# Review of an antibody Fv design against a cyanobacterial PPM-type phosphatase domain-containing protein

The target was a PPM-type phosphatase domain-containing protein from unclassified Cyanobacteriota, possibly a single domain of it.

Target sequence: MTLAFIYDLDGDRVRQTEASFAQSVDSAVILETINEMLNGNLTEGIEQALTKIQQRDADRYSFALGDLEGVIERNESDRIYIGIWEEDLH

Starting Fv, numbered sequentially along each chain: VH: EVQLVESGGGLVQPGGSLRLSCAASGFTFSDSRIHWVRQAPGKGLEWVASIIIRRGSTSYADSVKGRFTISADTSKNTAYLQMNSLRAEDTAVYYCARNGPDGPSFLERHAFAYWGQGTLVTVSS VL: DIQMTQSPSSLSASVGDRVTITCRASQSIVSIGFAWYQQKPGKAPKLLIYSARYLQSGVPSRFSGSRSGTDFTLTISSLQPEDFATYYCQQDSDDLIYTFGQGTKVELK

Predicted starting complex, target first:
């Protein structure tokens, strides 16, 4: 598991978070991390998308949630990547 | 240094076939997504086909489905576009492009950061 | 299918002008799949902006990208002679489908 934070130049606010997991990581661990990245706002749609991606039935799921946007995707190195960031322009 | 070099363009009659090649170097080919984008003379860019090489997943624009096939040969670090049943409207410069997996940010991976020089396909009698 | 409509189709401007190009998506999309490209005559396209607002390496800081709802905007804060070109927006989808806008030609007066 890899977790990183990218801050806005303002320094006071986390504008972007990301995590990367090996395929073998339990879905419960991944969902807990996504829920923390979403400030407790994990949705059923995101849970279902992770299942499809872990099962190799989909490669990517993009979503918007309040002021946040995010993606869950299987990257080229066969890891499950999650990125979540503040939506531009608001 | 990432390089993409297209080849195989030329003059072909309607109904004919042509195979384009995109020779790649300077990156891990099997970890790539490769795209074909075309541009008819005096016109804009049109996405044609894409492949996720590791998975073998492919996608096509509606205008070419059933006629064009994208593929890759990891032993040669080369992607291909097999074009069959060519029509005059397929006349264009064909570019090979790649997402940017080696960029400084994961967000760069979703854009076509690298492009070849293009190869001209002319379909006419 | 998502359609990307650019406006204007062309414009003429002077060196030093602020130039704004808009790309409207036919339905809601997320920023991560949105990019701007520059293409000069006889050349391959060049990536300018990825994920709606981030400058590609080597792109001058006079270029910027922004979004409001389904409207994405490319701004050149002070147009330079080398900026005459055609600009294209692009979006992707979760299903590996890509759509380019029709292009905006920027001509120097």
């Amino acid at each position: 598991m890899t977790l990183a934070f990218i801050y806005d130049l303002d320094g006071d606010r986390v504008r972007q978070t990301e995590a990367s997991f090996a395929q073998s990581v339990d879905s419960a661990v991944i969902l807990e991390t996504i829920n923390e990245m979403l400030n407790g706002n994990l949705t059923e749609g995101i849970e279902q998308a992770l299942t499809k991606i872990q099962q190799r039935d989909a490669d990517r799921y993009s979503f918007a949630l309040g002021d946040l946007e995010g993606v869950i995707e299987r990257n080229e190195s066969d890891r499950i990547y999650i990125g979540i960031w503040e939506e531009d322009l608001h | 240094e990432v390089q993409l070099v297209e080849s195989g363009g030329g003059l072909v009659q309607p109904g004919g076939s042509l195979r384009l090649s995109c020779a790649a170097s300077g990156f891990t080919f099997s970890d790539s997504r490769i795209h074909w984008v075309r541009q008819a003379p005096g016109k804009g860019l049109e996405w044609v086909a894409s492949i996720i090489i590791r998975r073998g997943s492919t996608s096509y624009a509606d205008s070419v489905k059933g006629r064009f096939t994208i593929s890759a040969d990891t032993s040669k670090n080369t992607a291909y576009l097999q074009m069959n049943s060519l029509r005059a409207e397929d006349t264009a410069v064909y570019y090979c492009a790649r997402n940017g997996p080696d960029g400084p940010s994961f967000l760069e991976r979703h854009a076509f950061a690298y492009w070849g020089q293009g190869t001209l396909v002319t379909v006419s009698s | 299918d998502i359609q990307m409509t650019q406006s204007p189709s062309s414009l003429s401007a002077s060196v030093g002008d602020r130039v704004t190009i808009t790309c409207r998506a036919s339905q809601s999309i997320v920023s991560i799949g949105f990019a701007w490209y520059q293409q000069k005559p006889g050349k391959a396209p060049k990536l300018l902006i990825y994920s709606a607002r981030y400058l590609q390496s080597g792109v001058p800081s006079r270029f910027s990208g922004s979004r409001s709802g389904t409207d994405f905007t490319l701004t050149i804060s002070s147009l330079q002679p080398e900026d005459f070109a055609t600009y294209y927006c692009q979006q992707d989808s979760d299903d590996l489908i890509y759509t380019f806008g029709q292009g905006t030609k920027v001509e120097l007066k």

All structures and binding effects were predicted by computation, not measured.

Mutant 1. The replacement VL R53I was made in the starting design, and the predicted outcome was a decline in binding. VL R53, in CDR-L2, had sat close to target R15, a like charge. Removing it might have relieved repulsion, but the isoleucine mutant could not be placed reliably on the target. The contacts did not explain the decline, and the starting design remained the running best.

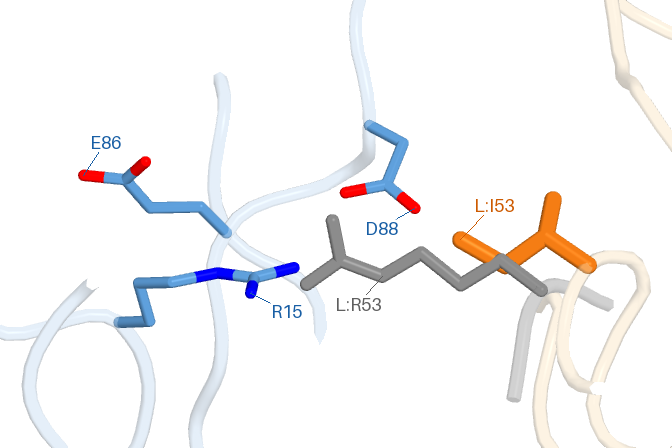
VL R53I beside target R15, E86 and D88, with the old side chain gray, the new one orange and target residues blue. Each close-up shows one of several predicted models, with close polar atoms joined by dashes; the discussion ignores those that don't recur across predictions.

Mutant 2. Computed for VH D31S: essentially unaltered binding. The CDR-H1 aspartate had only grazed target E76 and S77, and serine still brushed E76. The charge at this peripheral position seemed to matter little, and the replacement was not kept.

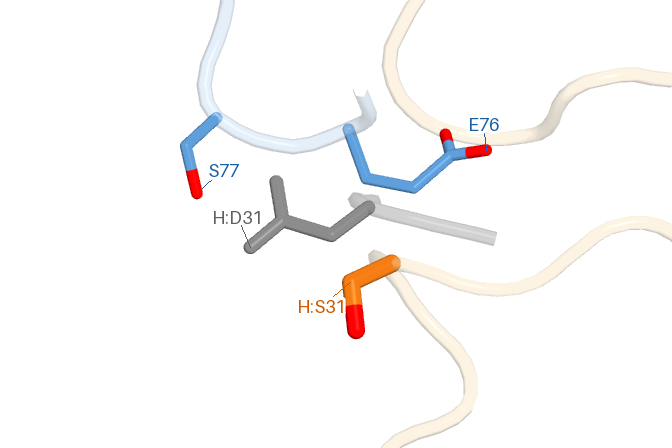
VH D31S with target E76 and S77.

Mutant 3. With VH S32H, VH L107D and VL S93P in place, the binder was predicted to underperform the running best by a wide margin, and no dependable complex emerged. VH S32 and VL S93 had made only glancing contact with target E76 and R60, respectively, whereas VH L107 in CDR-H3 had rested against target W85. Putting a carboxylate against that aromatic ring was a plausible cost, although the three replacements were not separated. All were discarded.

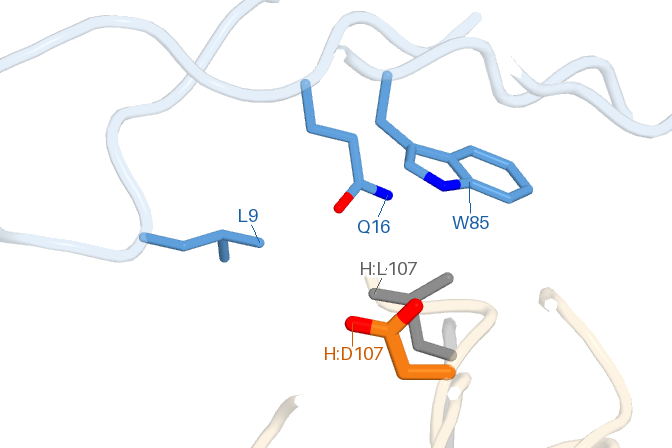
VH L107D with target L9, Q16 and W85.

Mutant 4. Following VH D31N, VL I29N and VL D94L, the complex showed severely impaired predicted binding, with no trustworthy pose. The first two positions had been marginal to the interface. VL D94 in CDR-L3, however, had lain along target R60, Y61 and S62, forming a salt bridge with R60 and hydrogen bonds to the backbone and side chain of S62. A leucine side chain could supply none of these polar bonds, making it the likeliest cause, though not a proven one. The set was dropped.

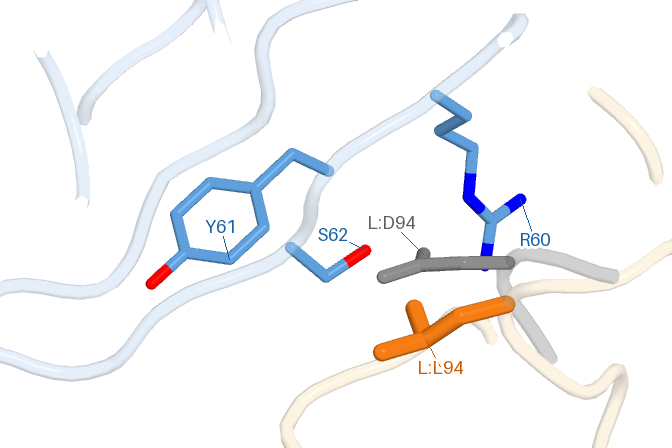
VL D94L, laid onto the earlier design's pose, with target R60, Y61 and S62.

Mutant 5. VH R33K was introduced in CDR-H1, and the predicted outcome was no appreciable change. Arginine had both leaned on target E76 and formed a salt bridge with it; lysine kept only the packing. A long, positive side chain near this acidic residue may have been enough without that particular bridge. Arginine was retained.

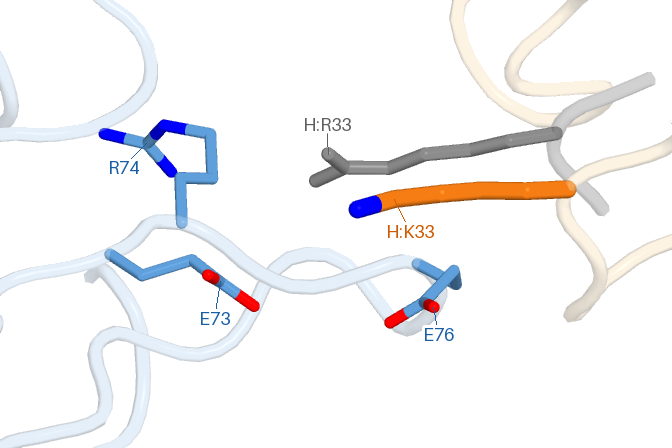
VH R33K with target E73, R74 and E76.

Mutant 6. The calculation for VL I32V gave about the same binding. The CDR-L1 isoleucine had touched target V71 and W85, while the shorter valine reached only W85, and VH F106 also lost contact with target G83. The edge of this hydrophobic patch appeared to tolerate a little less bulk. The running best stood.

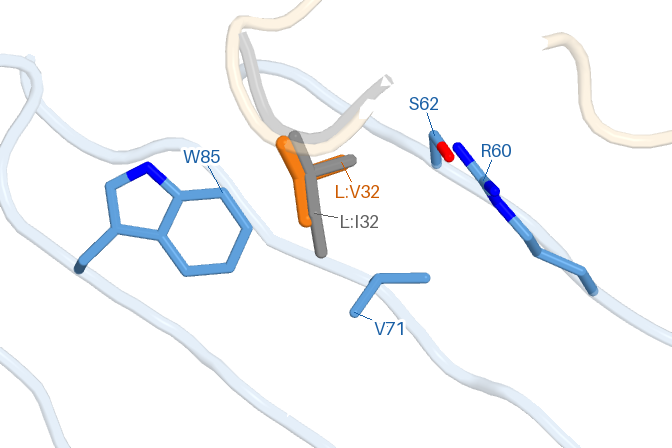
VL I32V with target R60, S62, V71 and W85.

Mutant 7. With VL L96Y in place, the binder far outperformed the running best in the prediction. The CDR-L3 leucine had made no persistent contact. Tyrosine lay against target D59, R60 and E73 and hydrogen-bonded to E73, while VH I52 gained packing against target E76. The ring probably filled unused space while bringing a hydroxyl within reach of a carboxylate. This mutant became the running best.

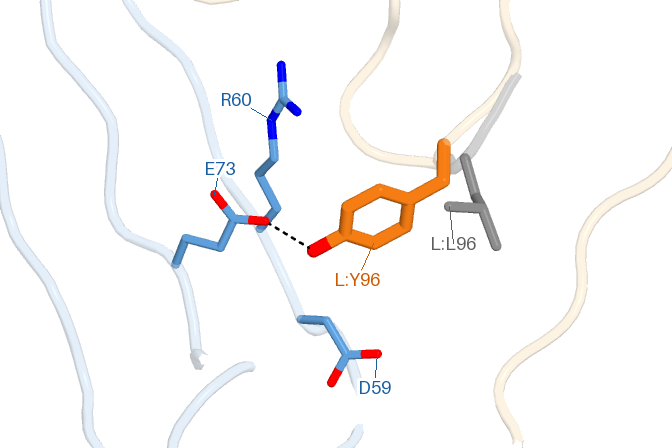
VL L96Y with target D59, R60 and E73.

Mutant 8. Following VH P104R, VL Y54G and VL D94N, modelled binding was greatly impaired. VH P104 had skimmed target E18, and arginine found no stable partner. VL Y54 had lacked lasting contacts, and glycine only grazed target H90. VL N94 kept the hydrogen bonds to target S62 but lost the salt bridge to R60.

The pose also shifted. Despite some new contacts, VH R109 lost its salt bridge to target E76, VH H110 its hydrogen bond to E73, and VL I32 its contact with V71. Either the missing charge or altered flexibility from the proline and glycine changes could have contributed. None of the replacements was kept.

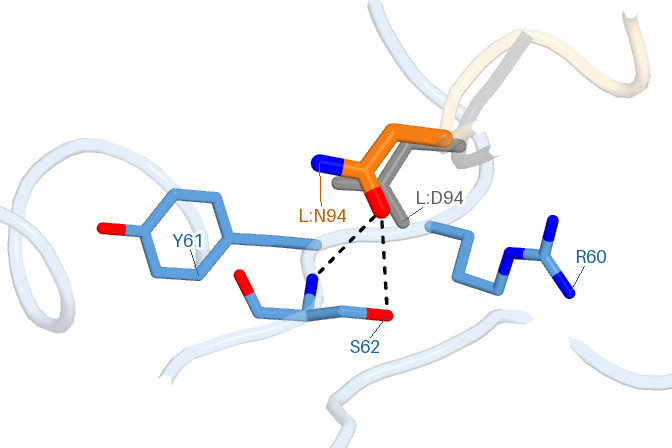
VL D94N with target R60, Y61 and S62.

Mutant 9. The binder received VL G33L in CDR-L1, with no real change in predicted binding. Glycine had made no regular contact, whereas leucine reached target R60, and the VL S93 backbone gained a hydrogen bond to that residue. However, VL I32 lost target V71, VL Y96 lost its packing against target E73, and VH R33 came near the like charge of target R60. Gains and losses apparently cancelled, and the running best was unchanged.

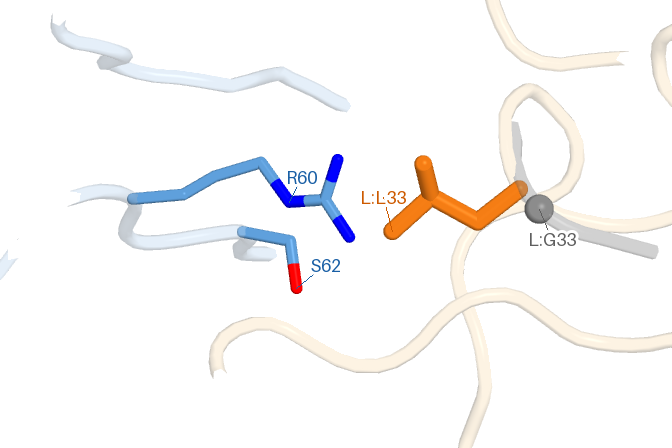
VL G33L with target R60 and S62.

Mutant 10. Computed for VH H110Y: binding much as before. The CDR-H3 histidine had hydrogen-bonded to target E73; tyrosine kept that bond and added packing against R60 and E73. The VH F106 backbone gained a hydrogen bond to target E18, but VH R33 again approached target R60. The extra contact brought no net benefit here, and the replacement was not adopted.

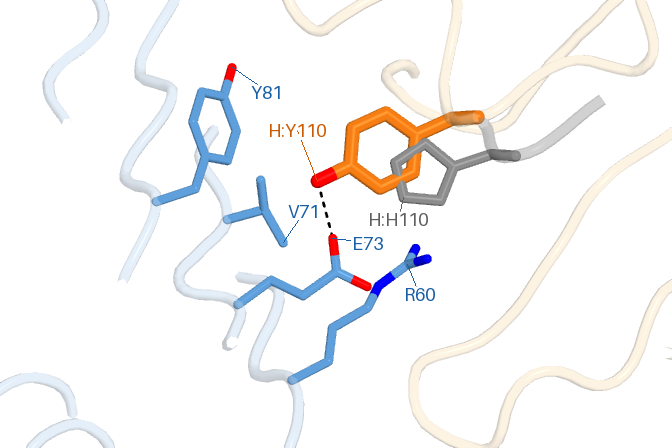
VH H110Y with target R60, V71, E73 and Y81.

Mutant 11. Carrying VH R109I, the binder was predicted to underperform the running best. The CDR-H3 arginine had formed a salt bridge with target E76, and isoleucine made no sustained contact. A short, nonpolar side chain presumably offered this acidic region nothing in return. Arginine stayed.

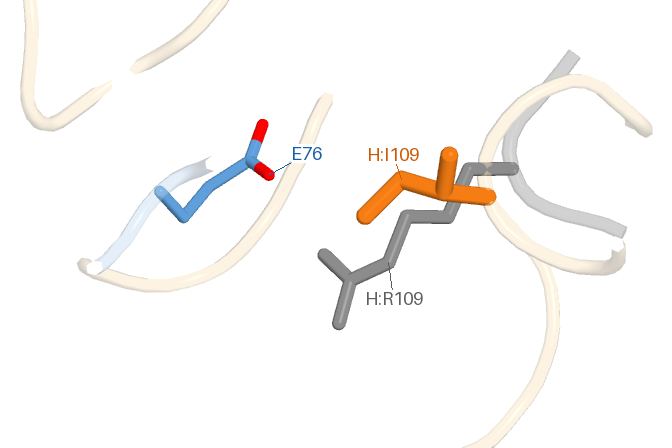
VH R109I with target E76.

Mutant 12. Following VH S105L, VH R109N and VH H110D, all in CDR-H3, the complex showed much poorer predicted binding and no credible pose. VH S105 had lightly touched target Q16, E18 and Y81. The other two replacements removed a salt-bridge partner of target E76 and put an acid where a hydrogen bond to target E73 had been. Making the loop more negative beside these glutamates was probably unfavorable, though no single replacement could be blamed. All were rejected.

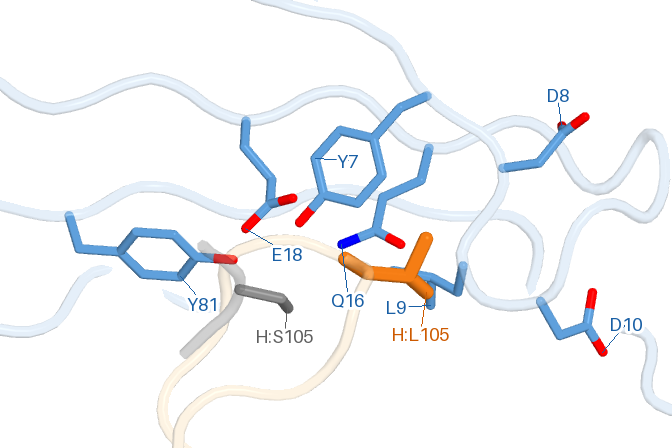
VH S105L, laid onto the earlier design's pose, with target Y7, D8, L9, D10, Q16, E18 and Y81.

Mutant 13. The replacement VL Y96F was made, and the predicted outcome was a decline. Without the hydroxyl, the hydrogen bond to target E73 disappeared, as did steady packing against D59, R60 and E73. VH R33 also lost a salt bridge to target E73, and VH I52 its contact with target E76. The hydroxyl therefore seemed to hold the ring in place and support its neighbors. Tyrosine was retained.

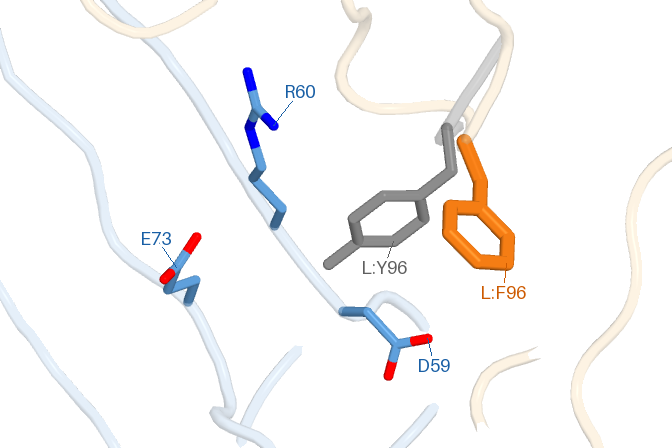
VL Y96F with target D59, R60 and E73.

Mutant 14. Computed for VL Y96W: far weaker binding. Tryptophan still lay against target D59 and R60, but it hydrogen-bonded to D59 and no longer engaged E73. VH R54 gained contact with target S77, while VH R109 lost its salt bridge to target E76. Together with the leucine and phenylalanine results, this suggested that the site needed a donor positioned for E73, which bulk could not replace. The running best stood.

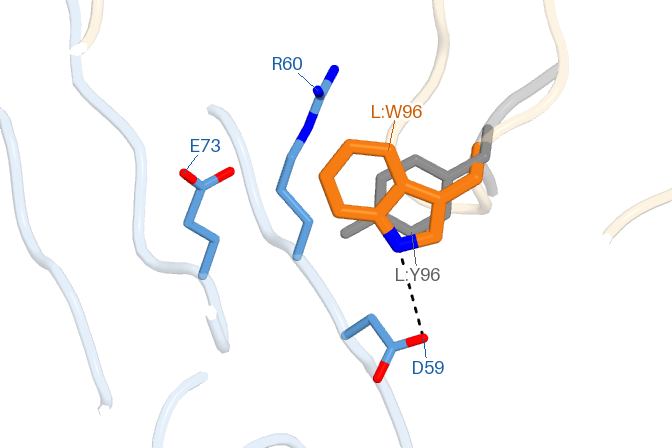
VL Y96W with target D59, R60 and E73.

Mutant 15. With VH R33Y in place, the binder fell below the running best in predicted binding. Arginine had formed salt bridges with target E73 and E76, whereas tyrosine only brushed E73, N75 and E76. VH H110 gained packing against target R60, but VH I52 and VL Y96 lost theirs against target E76 and E73, respectively. Since lysine had been tolerated earlier, the position seemed to favor a flexible, positive side chain. The replacement was dropped.

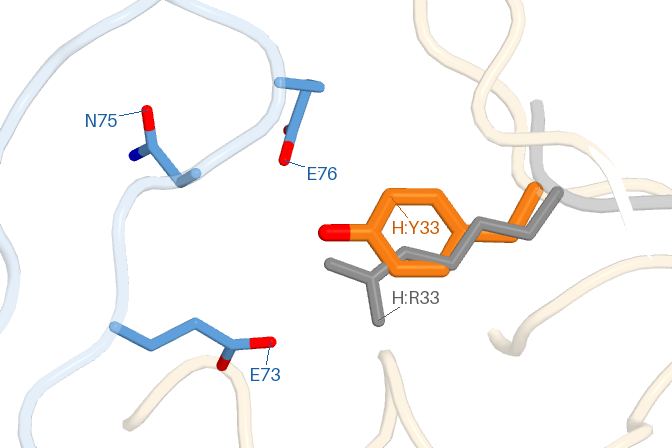
VH R33Y with target E73, N75 and E76.

Mutant 16. Following VL I29K, the complex showed virtually unchanged predicted binding. The CDR-L1 isoleucine had made slight contact with target E69, and lysine instead lay near the like charge of target R60. Any repulsion was apparently mild at this outlying position. Isoleucine was kept.

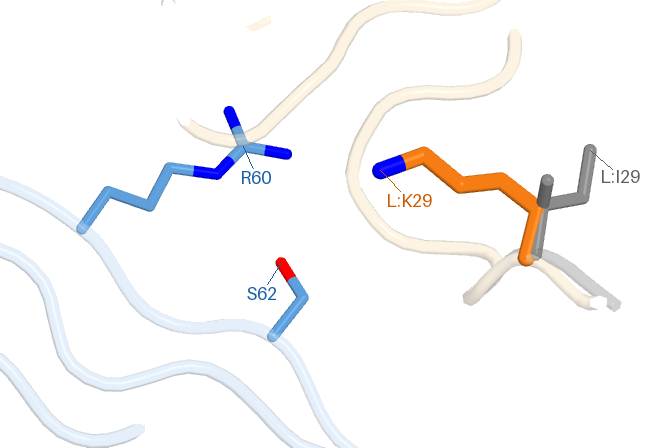
VL I29K with target R60 and S62.

Mutant 17. VH R109K, VL G33L and VL Y98I were introduced together, and the predicted outcome was an improvement. VH K109 stayed positive but formed its salt bridge with target E73 instead of E76. VL L33 again reached target R60, and VL position 98 made no consistent contact before or after. In CDR-H2, VH R54 gained packing against target S77, and VH R55 a hydrogen bond to the backbone of target N75.

Against this, VH R33 lost its salt bridges and neared target R60, and VL I32 lost target V71. The contacts did not clearly explain the gain. VL G33L had been neutral alone and the others were never isolated, so credit belonged to the combination, which became the running best.

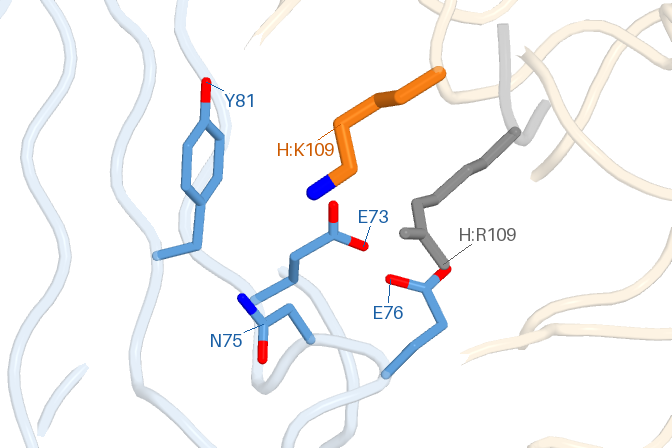
VH R109K with target E73, N75, E76 and Y81.

Mutant 18. Computed for VH H110Y on this new background: tighter binding. As before, tyrosine kept the hydrogen bond to target E73 and added packing against R60 and E73. This time VH R33 regained its salt bridges to target E73 and E76, and VH R54 gained contact with E76. VH K109 lost its salt bridge, VH R55 its bond to target N75, and VH F106 its contact with target Y81. The restored VH R33 bridges may explain why a replacement that had been neutral in mutant 10 now helped. It was carried forward.

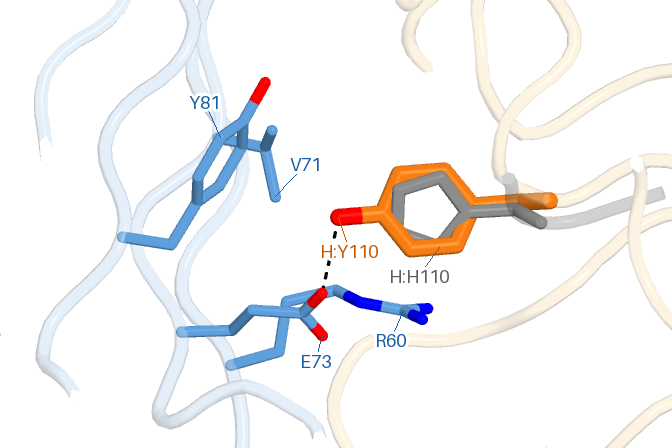
VH H110Y with target R60, V71, E73 and Y81.

Mutant 18 was the best design overall, carrying VH R109K and H110Y with VL G33L, L96Y and Y98I. Its interface was modelled with confidence, and its predicted binding was far better than that of the starting design.

Final Fv: VH: EVQLVESGGGLVQPGGSLRLSCAASGFTFSDSRIHWVRQAPGKGLEWVASIIIRRGSTSYADSVKGRFTISADTSKNTAYLQMNSLRAEDTAVYYCARNGPDGPSFLEKYAFAYWGQGTLVTVSS VL: DIQMTQSPSSLSASVGDRVTITCRASQSIVSILFAWYQQKPGKAPKLLIYSARYLQSGVPSRFSGSRSGTDFTLTISSLQPEDFATYYCQQDSDDYIITFGQGTKVELK

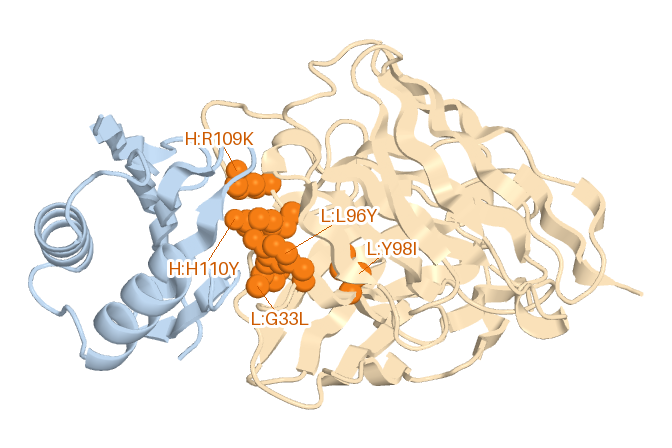
The whole final complex, with the target pale blue, the binder pale orange and side chains that differ from the start shown as orange spheres.

The predictions favored, above all, a tyrosine at VL 96, lying against target D59 and R60 and hydrogen-bonding to E73. A second tyrosine at VH 110 engaged target R60 and E73, but helped only alongside VH K109, VL L33 and VL I98. Near target E73 and E76, the predictions favored long, positive side chains at VH 33 and VH 109, with the exact pairing free to vary.

Other positions were supported mainly by their modelled contacts. Target R60 to S62 was held by the aspartates at VL 92 and VL 94, and target E69 by VL S31 and VL R67. The hydrophobic surface around target W85 was covered by VH F106, VH L107, VL V30 and VL I32, the last of which tolerated valine.

The predictions argued against leucine, phenylalanine or tryptophan at VL 96, tyrosine at VH 33, and isoleucine at VH 109 or VL 53. Less certainly, because they were tried only in combinations, they also disfavored removing the acid at VL 94 or placing one at VH 107 or VH 110.